# Side chains at work: a minibinder for Peptidase S24

A proline in a helix of Peptidase S24 offers a binder a small, rigid, nonpolar ring to lean on, with isoleucine and leucine side chains close by. The design that addresses this surface is a 94-residue minibinder with three helices.

Target sequence: MDNYKGIFVDVKEILDQWKSEQKLKTYKDLAIFLGVAPNTLDVWKQRGSIPPKNILKYIQMHSSIKSTNTISIRYFPDIYASAGFGNTNENENFQIINVDKTFLTEVLGVPYKTQYDMIKIYGESMEPFIQNGSFIIIDTTRNSLDKIRNGDVVIFRNSNNELFCKRILKNAFDDDIVISSDNFNFGDKKVKKSALKDHVFIGAVICSCNAKIFLNQIERV

Starting binder: SVPDRLEKEFSKVLMKASPNTPTLKKTESKEIFLEHLSFAEKFTKEFIDEAKRELKKSKDPKEKEELRDKILEWSSISNQIIEIKKEIYKRKNS

Nothing here is measured in an experiment; both the structures and the binding effects are computational predictions.

The proline is target P52, and in the starting model binder E7, F10, S11 and L14 surround it from helix 1. Binder helix 2 reaches target Y4, while helix 3 lies along target L56 and Q60. Every replacement below is in the binder, and each variant is built on, and compared with, the best design so far.

## 1. F47D, I81V, R91E

This variant is predicted to lower affinity sharply. Beforehand, binder F47 rests against target Y4, I81 grazes target L56, and R91 hydrogen-bonds to the backbone of target S63. Aspartate cannot supply an aromatic face, and glutamate cannot donate hydrogen bonds as arginine does. Either loss could matter, but the variant has no reliable pose to inspect.

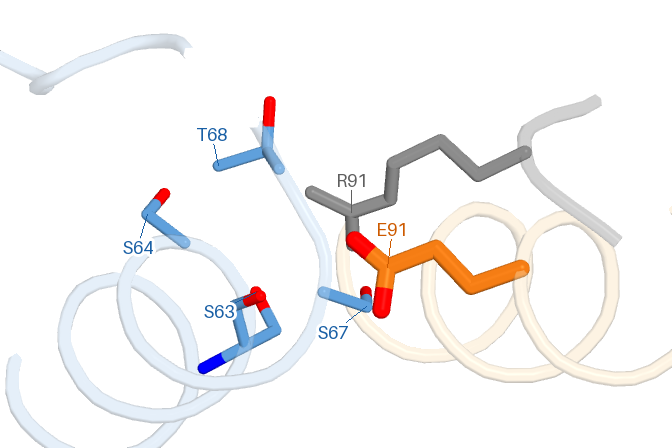
R91E, with the variant laid onto the earlier pose, showing the old side chain in gray, the new in orange, and target S63, S64, S67 and T68 in blue. Throughout, dashed lines are the polar contacts of just the one model drawn; the discussion ignores those that don't recur across predictions.

## 2. L14G, A17I, Q80D

The computed verdict on binding is much worse, and the binder's placement becomes uncertain. In the starting design, L14 covers target P52 and I55, A17 just reaches target I59, and Q80 meets target L56 while hydrogen-bonding to target Q60. Glycine removes a nonpolar side chain and tends to destabilize helices, while aspartate may be too short to stand in for glutamine.

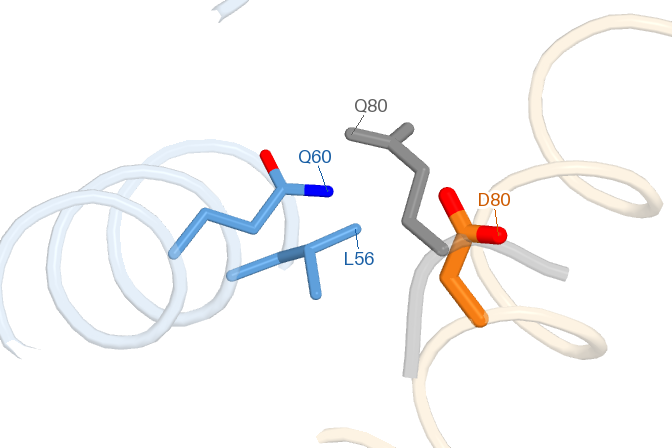
Q80D beside target L56 and Q60.

## 3. K16P, E50D, I84L

This variant is predicted to be a poorer binder than the starting design, which remains the best so far. Originally, binder K16 lies against target I7, E50 hydrogen-bonds to target Y4, and I84 touches target Q60. No dependable pose shows the new contacts. Proline is a reasonable suspect because it interrupts a helix's backbone hydrogen bonds, though its effect is not isolated.

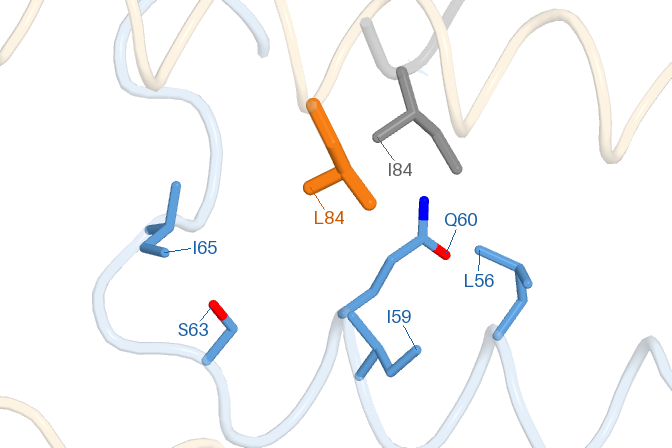
I84L among target L56, I59, Q60, S63 and I65.

## 4. P19I, E31K, E83D

The predicted binding call is improved, and all three replacements are carried forward. Binder P19 sits against target Y58 and H62, whereas the new I19 meets target I14. Position 31 has no lasting contact in either form, and D83 now brushes target T68.

Elsewhere, binder L24 reaches target S63, K64 forms a salt bridge with target E92, and N79 hydrogen-bonds to target N98. Isoleucine may help by relaxing the proline's backbone constraint and finding a nonpolar partner, but the credit belongs to the three replacements together.

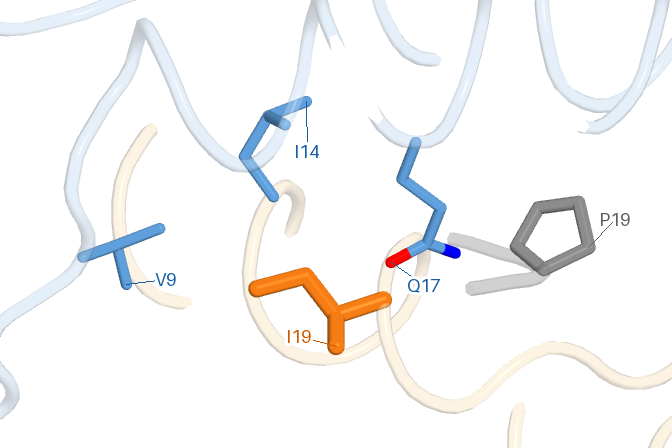
P19I near target V9, I14 and Q17, with the old binder laid onto the new pose.

## 5. K12I, E46A, R91L

Modelling marks this variant as strongly affinity-lowering, with no trustworthy pose. In the best design so far, K12 skims target I7, V9 and G48, E46 has no regular partner, and R91 hydrogen-bonds to the backbone of target S63 and S64. Leucine's side chain cannot make those bonds. Both variants that remove R91 fare badly, which suggests a role for it, although each carries other replacements.

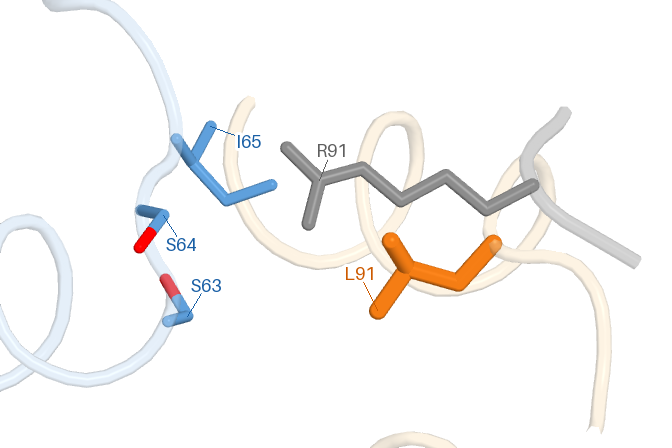
R91L near target S63, S64 and I65, with the variant laid onto the earlier pose.

## 6. F39Y, F43Y, L55G

The modelled verdict is worsened binding. Binder position 39 stays out of steady contact, and Y43 engages target Y4 more fully than F43 does. Glycine at 55, however, gives up the leucine's contacts with target E92 and F94.

The pose shifts. Binder S18 finds target W18, but K64 and R68 lose their salt bridges to target E92, and I71 leaves target F94. The losses around this one patch plausibly outweigh the gains.

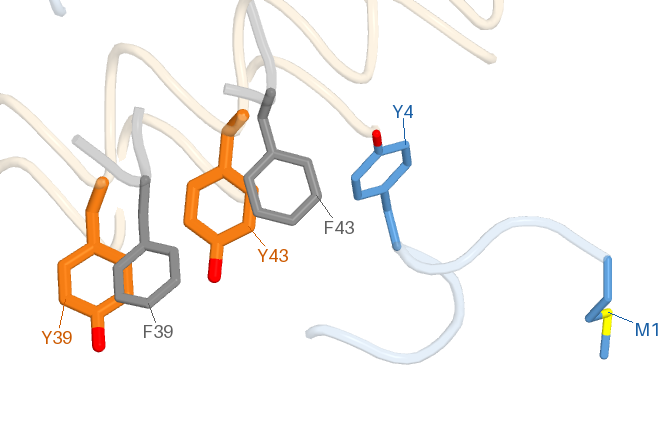
F43Y and F39Y with target M1 and Y4.

## 7. S11E, V13D, F39Y

This variant is expected to bind far more poorly than the best design so far. There, binder S11 hydrogen-bonds to the backbone of target I50 and touches target P52, V13 leans on target Y4, and F39 has no persistent contact. The variant cannot be placed with confidence. A likely difficulty is that two negative charges arrive beside largely nonpolar surface, where they would shed water with little compensation.

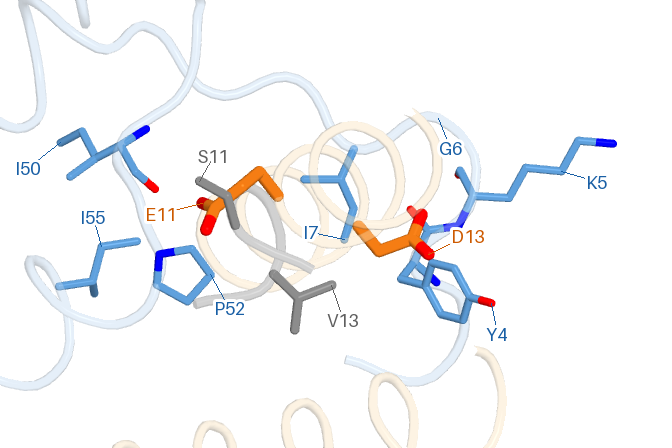
S11E and V13D near target Y4, I7, I50, P52 and I55, with the variant laid onto the earlier pose.

## 8. K52E

The computed binding call is essentially unchanged, and the replacement is not kept. Neither side chain at binder position 52 holds a target contact, which may explain why reversing the charge is tolerated. Elsewhere, binder S18 and N20 gain contacts with target W18 and E21, while binder K64 and L72 lose theirs with target E92 and R74.

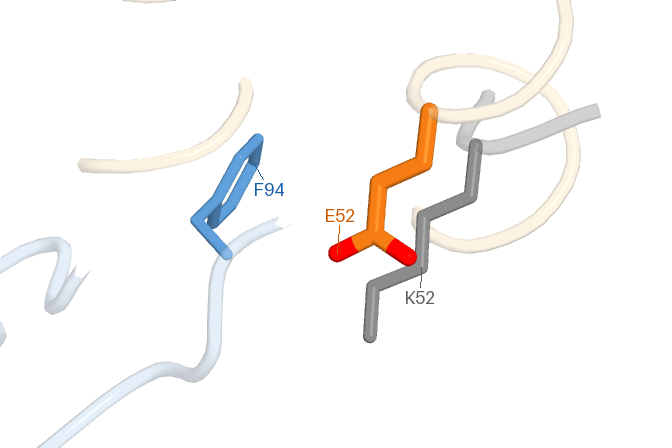
Binder K52E with target F94.

## 9. S75A

S75A is predicted to roughly preserve affinity and is not carried forward. Serine and alanine both sit against target I96, and binder K64 adds a packing contact with target E92. The hydroxyl appears dispensable, as makes sense opposite a side chain that cannot hydrogen-bond.

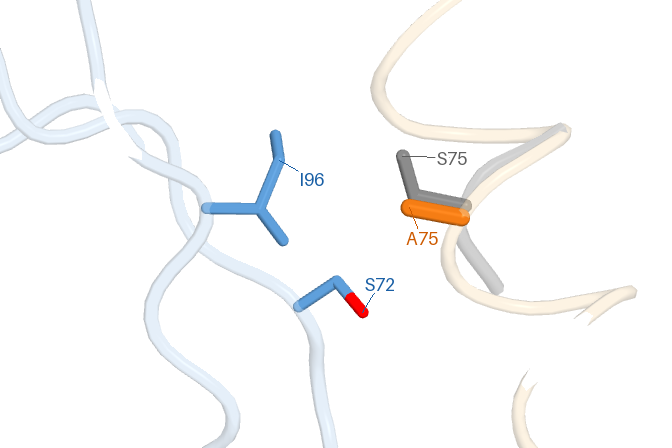
S75A beside target S72 and I96.

## 10. F10D

The predicted verdict is greatly worsened binding. Binder F10 lays its ring against target P52, and with aspartate there is no convincing pose. Because this replacement stands alone, the loss belongs to position 10. Proline's hydrocarbon ring probably needs a nonpolar partner and offers nothing to a carboxylate.

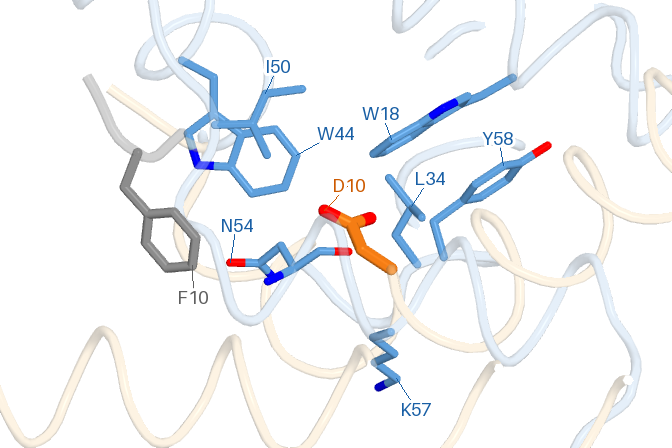
F10D, with the variant laid onto the earlier pose and target W18, L34, W44, I50, N54, K57 and Y58 drawn.

## 11. E65Q

E65Q is expected to bind about as well as the best design so far, which stays in place. Binder E65 forms a salt bridge with target R74, whereas neutral glutamine only brushes it. Meanwhile, binder N79 gains a hydrogen bond to target S72, and L24 loses contact with target S63. The salt bridge may be worth little, as is common when water competes for both charges, or the other changes may offset it.

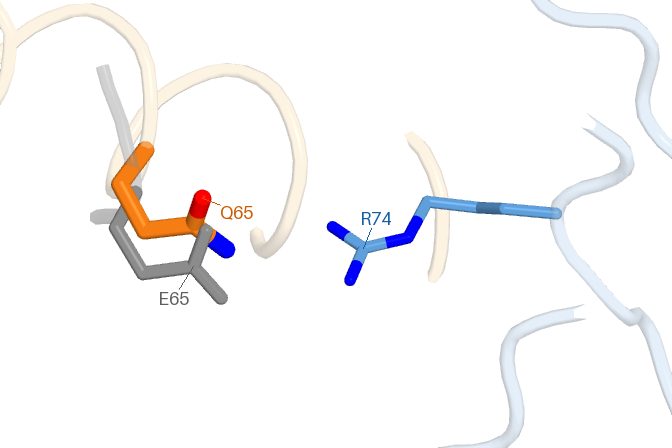
E65Q beside target R74.

## 12. P3L

The modelled binding call is greatly improved, and this variant becomes the best design so far. Neither proline nor leucine at binder position 3 makes a sustained target contact. Farther along helix 1, K12, L14 and S18 gain contacts with target V9, L56 and W18, respectively. Binder E7 loses target P52, and binder L24 and F33 lose target S63.

Direct contacts do not explain the gain. One possibility is that leucine lets the start of helix 1 form differently and seat the rest better.

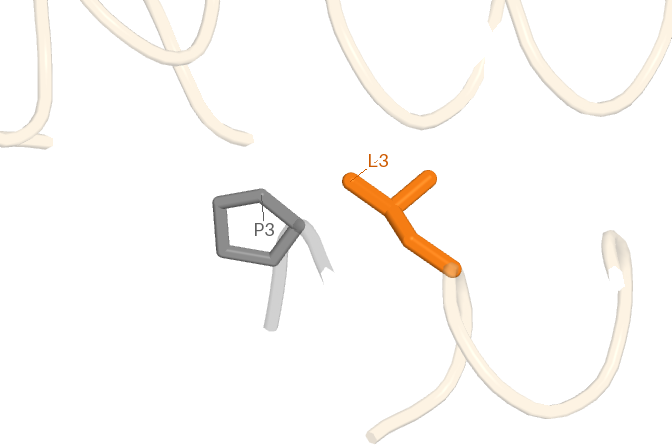
P3L, with the old binder laid onto the new pose and no target residue close enough to draw.

## 13. F33M, L72V, N79R

This variant is computed to be strongly affinity-lowering. Methionine loses the contact of binder F33 with target I59. Binder L72 rests on target S72, but the shorter valine only skims target R74. Binder N79 hydrogen-bonds to target S72 and N98, whereas arginine hardly reaches the latter.

Binder L14, I19 and N20 gain contacts, but T21 comes away from target I59, H62 and S63. All three replaced sites loosen, so none can take the blame alone.

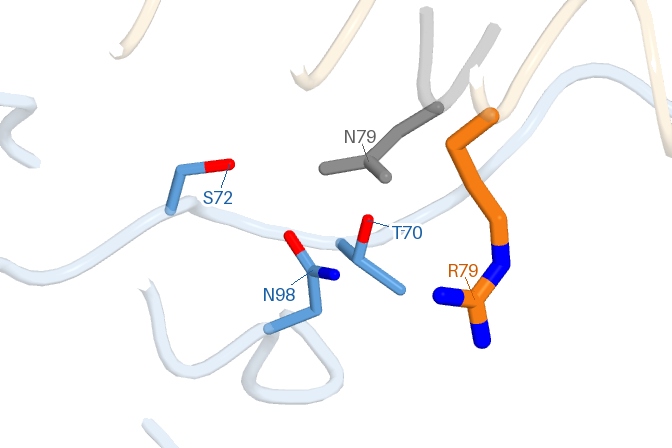
N79R with target T70, S72 and N98.

## 14. S11T, L24A, S76N

The verdict is that predicted binding holds about steady, and none of these replacements is kept. Threonine retains serine's light touch on target I50, P52 and I55 and also grazes target S49. Binder A24 loses the leucine's contact with target S64, while N76 gains a hydrogen bond to the backbone of target S72. Binder I19 and P22 add contacts too. These changes may be individually small, or they may cancel.

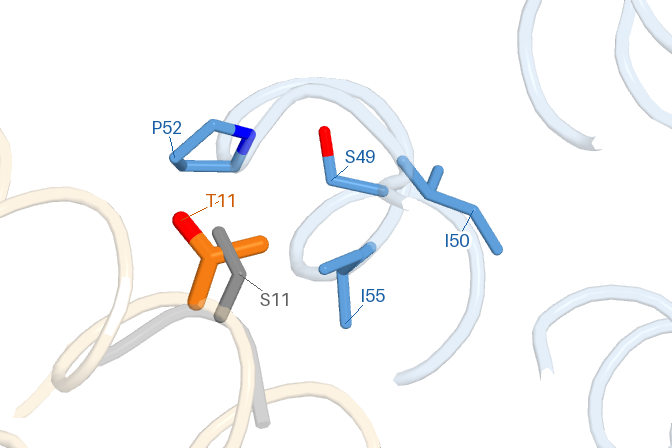
S11T among target S49, I50, P52 and I55.

## 15. L14R, R68E, E87Q

The prediction is a far poorer binder, with no well-defined pose. In the best design so far, L14 nestles among target P52, I55 and L56. Binder R68 lies against target N91 and F94 and hydrogen-bonds to the former's backbone, while E87 touches target I65. A long, charged arginine seems ill suited to the leucine's nonpolar site, and reversing the charge at 68 may add to the cost.

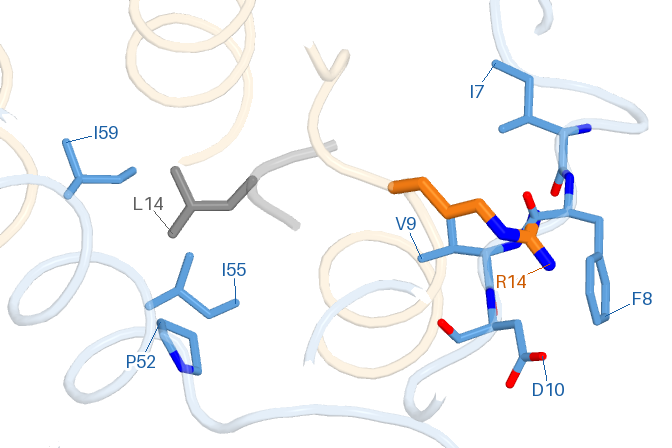
L14R near target I7, V9, P52, I55 and I59, with the variant laid onto the earlier pose.

## 16. F10V, I32E, K70Y

The computed binding call is improved, and all three replacements are carried forward. Binder V10 keeps the contact with target P52, so an aromatic ring is not required there. Positions 32 and 70 have no stable target partner before or after.

Binder E7, K16 and I19 gain contacts with target P52, I7 and I14, while binder K12, T23 and L24 lose theirs with target V9, H62 and S64. Valine preserves the nonpolar character that aspartate removes, but the gain could also come indirectly from the other two replacements.

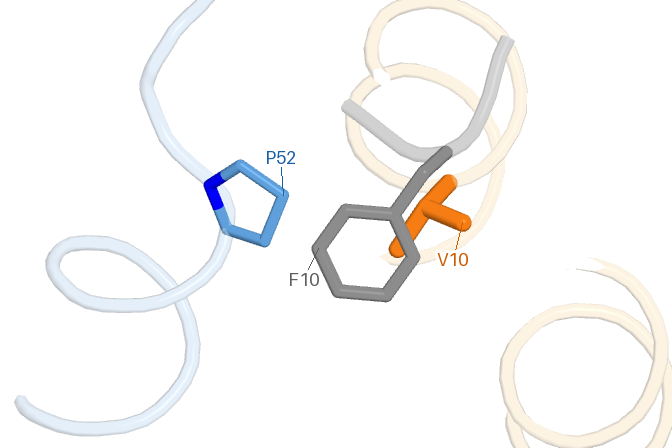
F10V beside target P52.

## 17. E9D, V10W, F33Y

This variant is predicted to lower affinity greatly and is not kept. Beforehand, binder E9, V10 and F33 touch target M1, P52 and I59, respectively; afterwards, the pose is unreliable. Tryptophan may be too bulky for a site that accepts valine and phenylalanine. Tyrosine could also bring an unwelcome hydroxyl to target I59, and aspartate shortens the reach toward target M1. These effects cannot be separated.

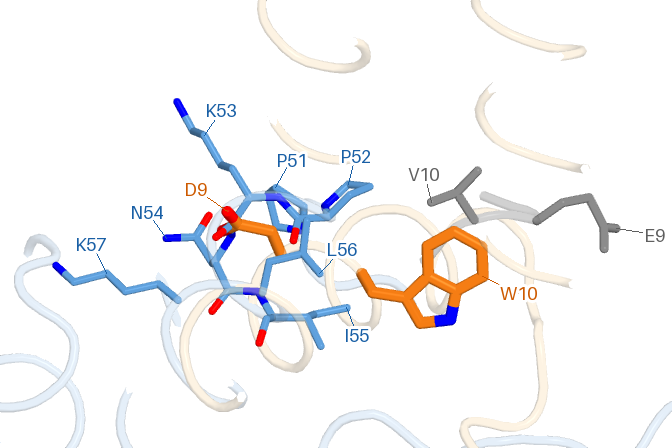
E9D and V10W near target P51, P52, K53, I55 and L56, with the variant laid onto the earlier pose.

## What this target wants from a binder

The best design overall is variant 16, which carries P3L, F10V, P19I, E31K, I32E, K70Y and E83D. It is predicted to bind far better than the starting design, and its interface is modelled with confidence.

Final binder: SVLDRLEKEVSKVLMKASINTPTLKKTESKKEFLEHLSFAEKFTKEFIDEAKRELKKSKDPKEKEELRDYILEWSSISNQIIDIKKEIYKRKNS

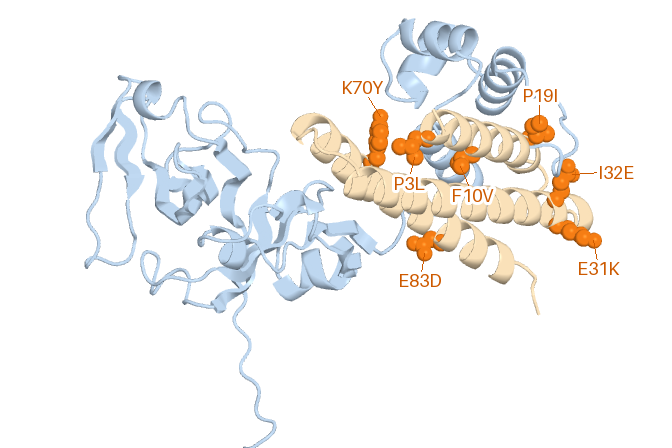
The whole final complex, with the target pale blue, the binder pale orange, and side chains that differ from the start as orange spheres.

The predictions favor a nonpolar face on binder helix 1. Valine or phenylalanine at 10 covers target P52, and leucine at 14 spans target P52, I55 and L56. Binder M15 and I19 extend this face toward target I14, while the small hydroxyl side chains at 11 and 18 hydrogen-bond to the backbone of target I50 and to target W18. Leucine in place of proline at binder position 3 is the one gain traced to a single replacement, although it has no steady target contact.

The favored design also covers target L56, I59 and I65 with binder F33, I81, I84 and I88, and target F94 and I96 with binder I71 and L72. Polar contacts accompany these patches: binder K64 and D69 pair with target E92 and R74, N79 bonds to target N98, and R91 bonds to the backbone of target S63. Support for these comes from modelled contacts and combined replacements, so their individual worth is uncertain.

The clearest thing to avoid is aspartate at binder position 10. More tentatively, the predictions disfavor charge at 11, 13 and 14, tryptophan at 10, glycine or proline at helical contact positions, and the loss of F33 or R91. Not every polar group needs protecting: removing the hydroxyl at 75 or the salt bridge at 65 leaves predicted binding about the same.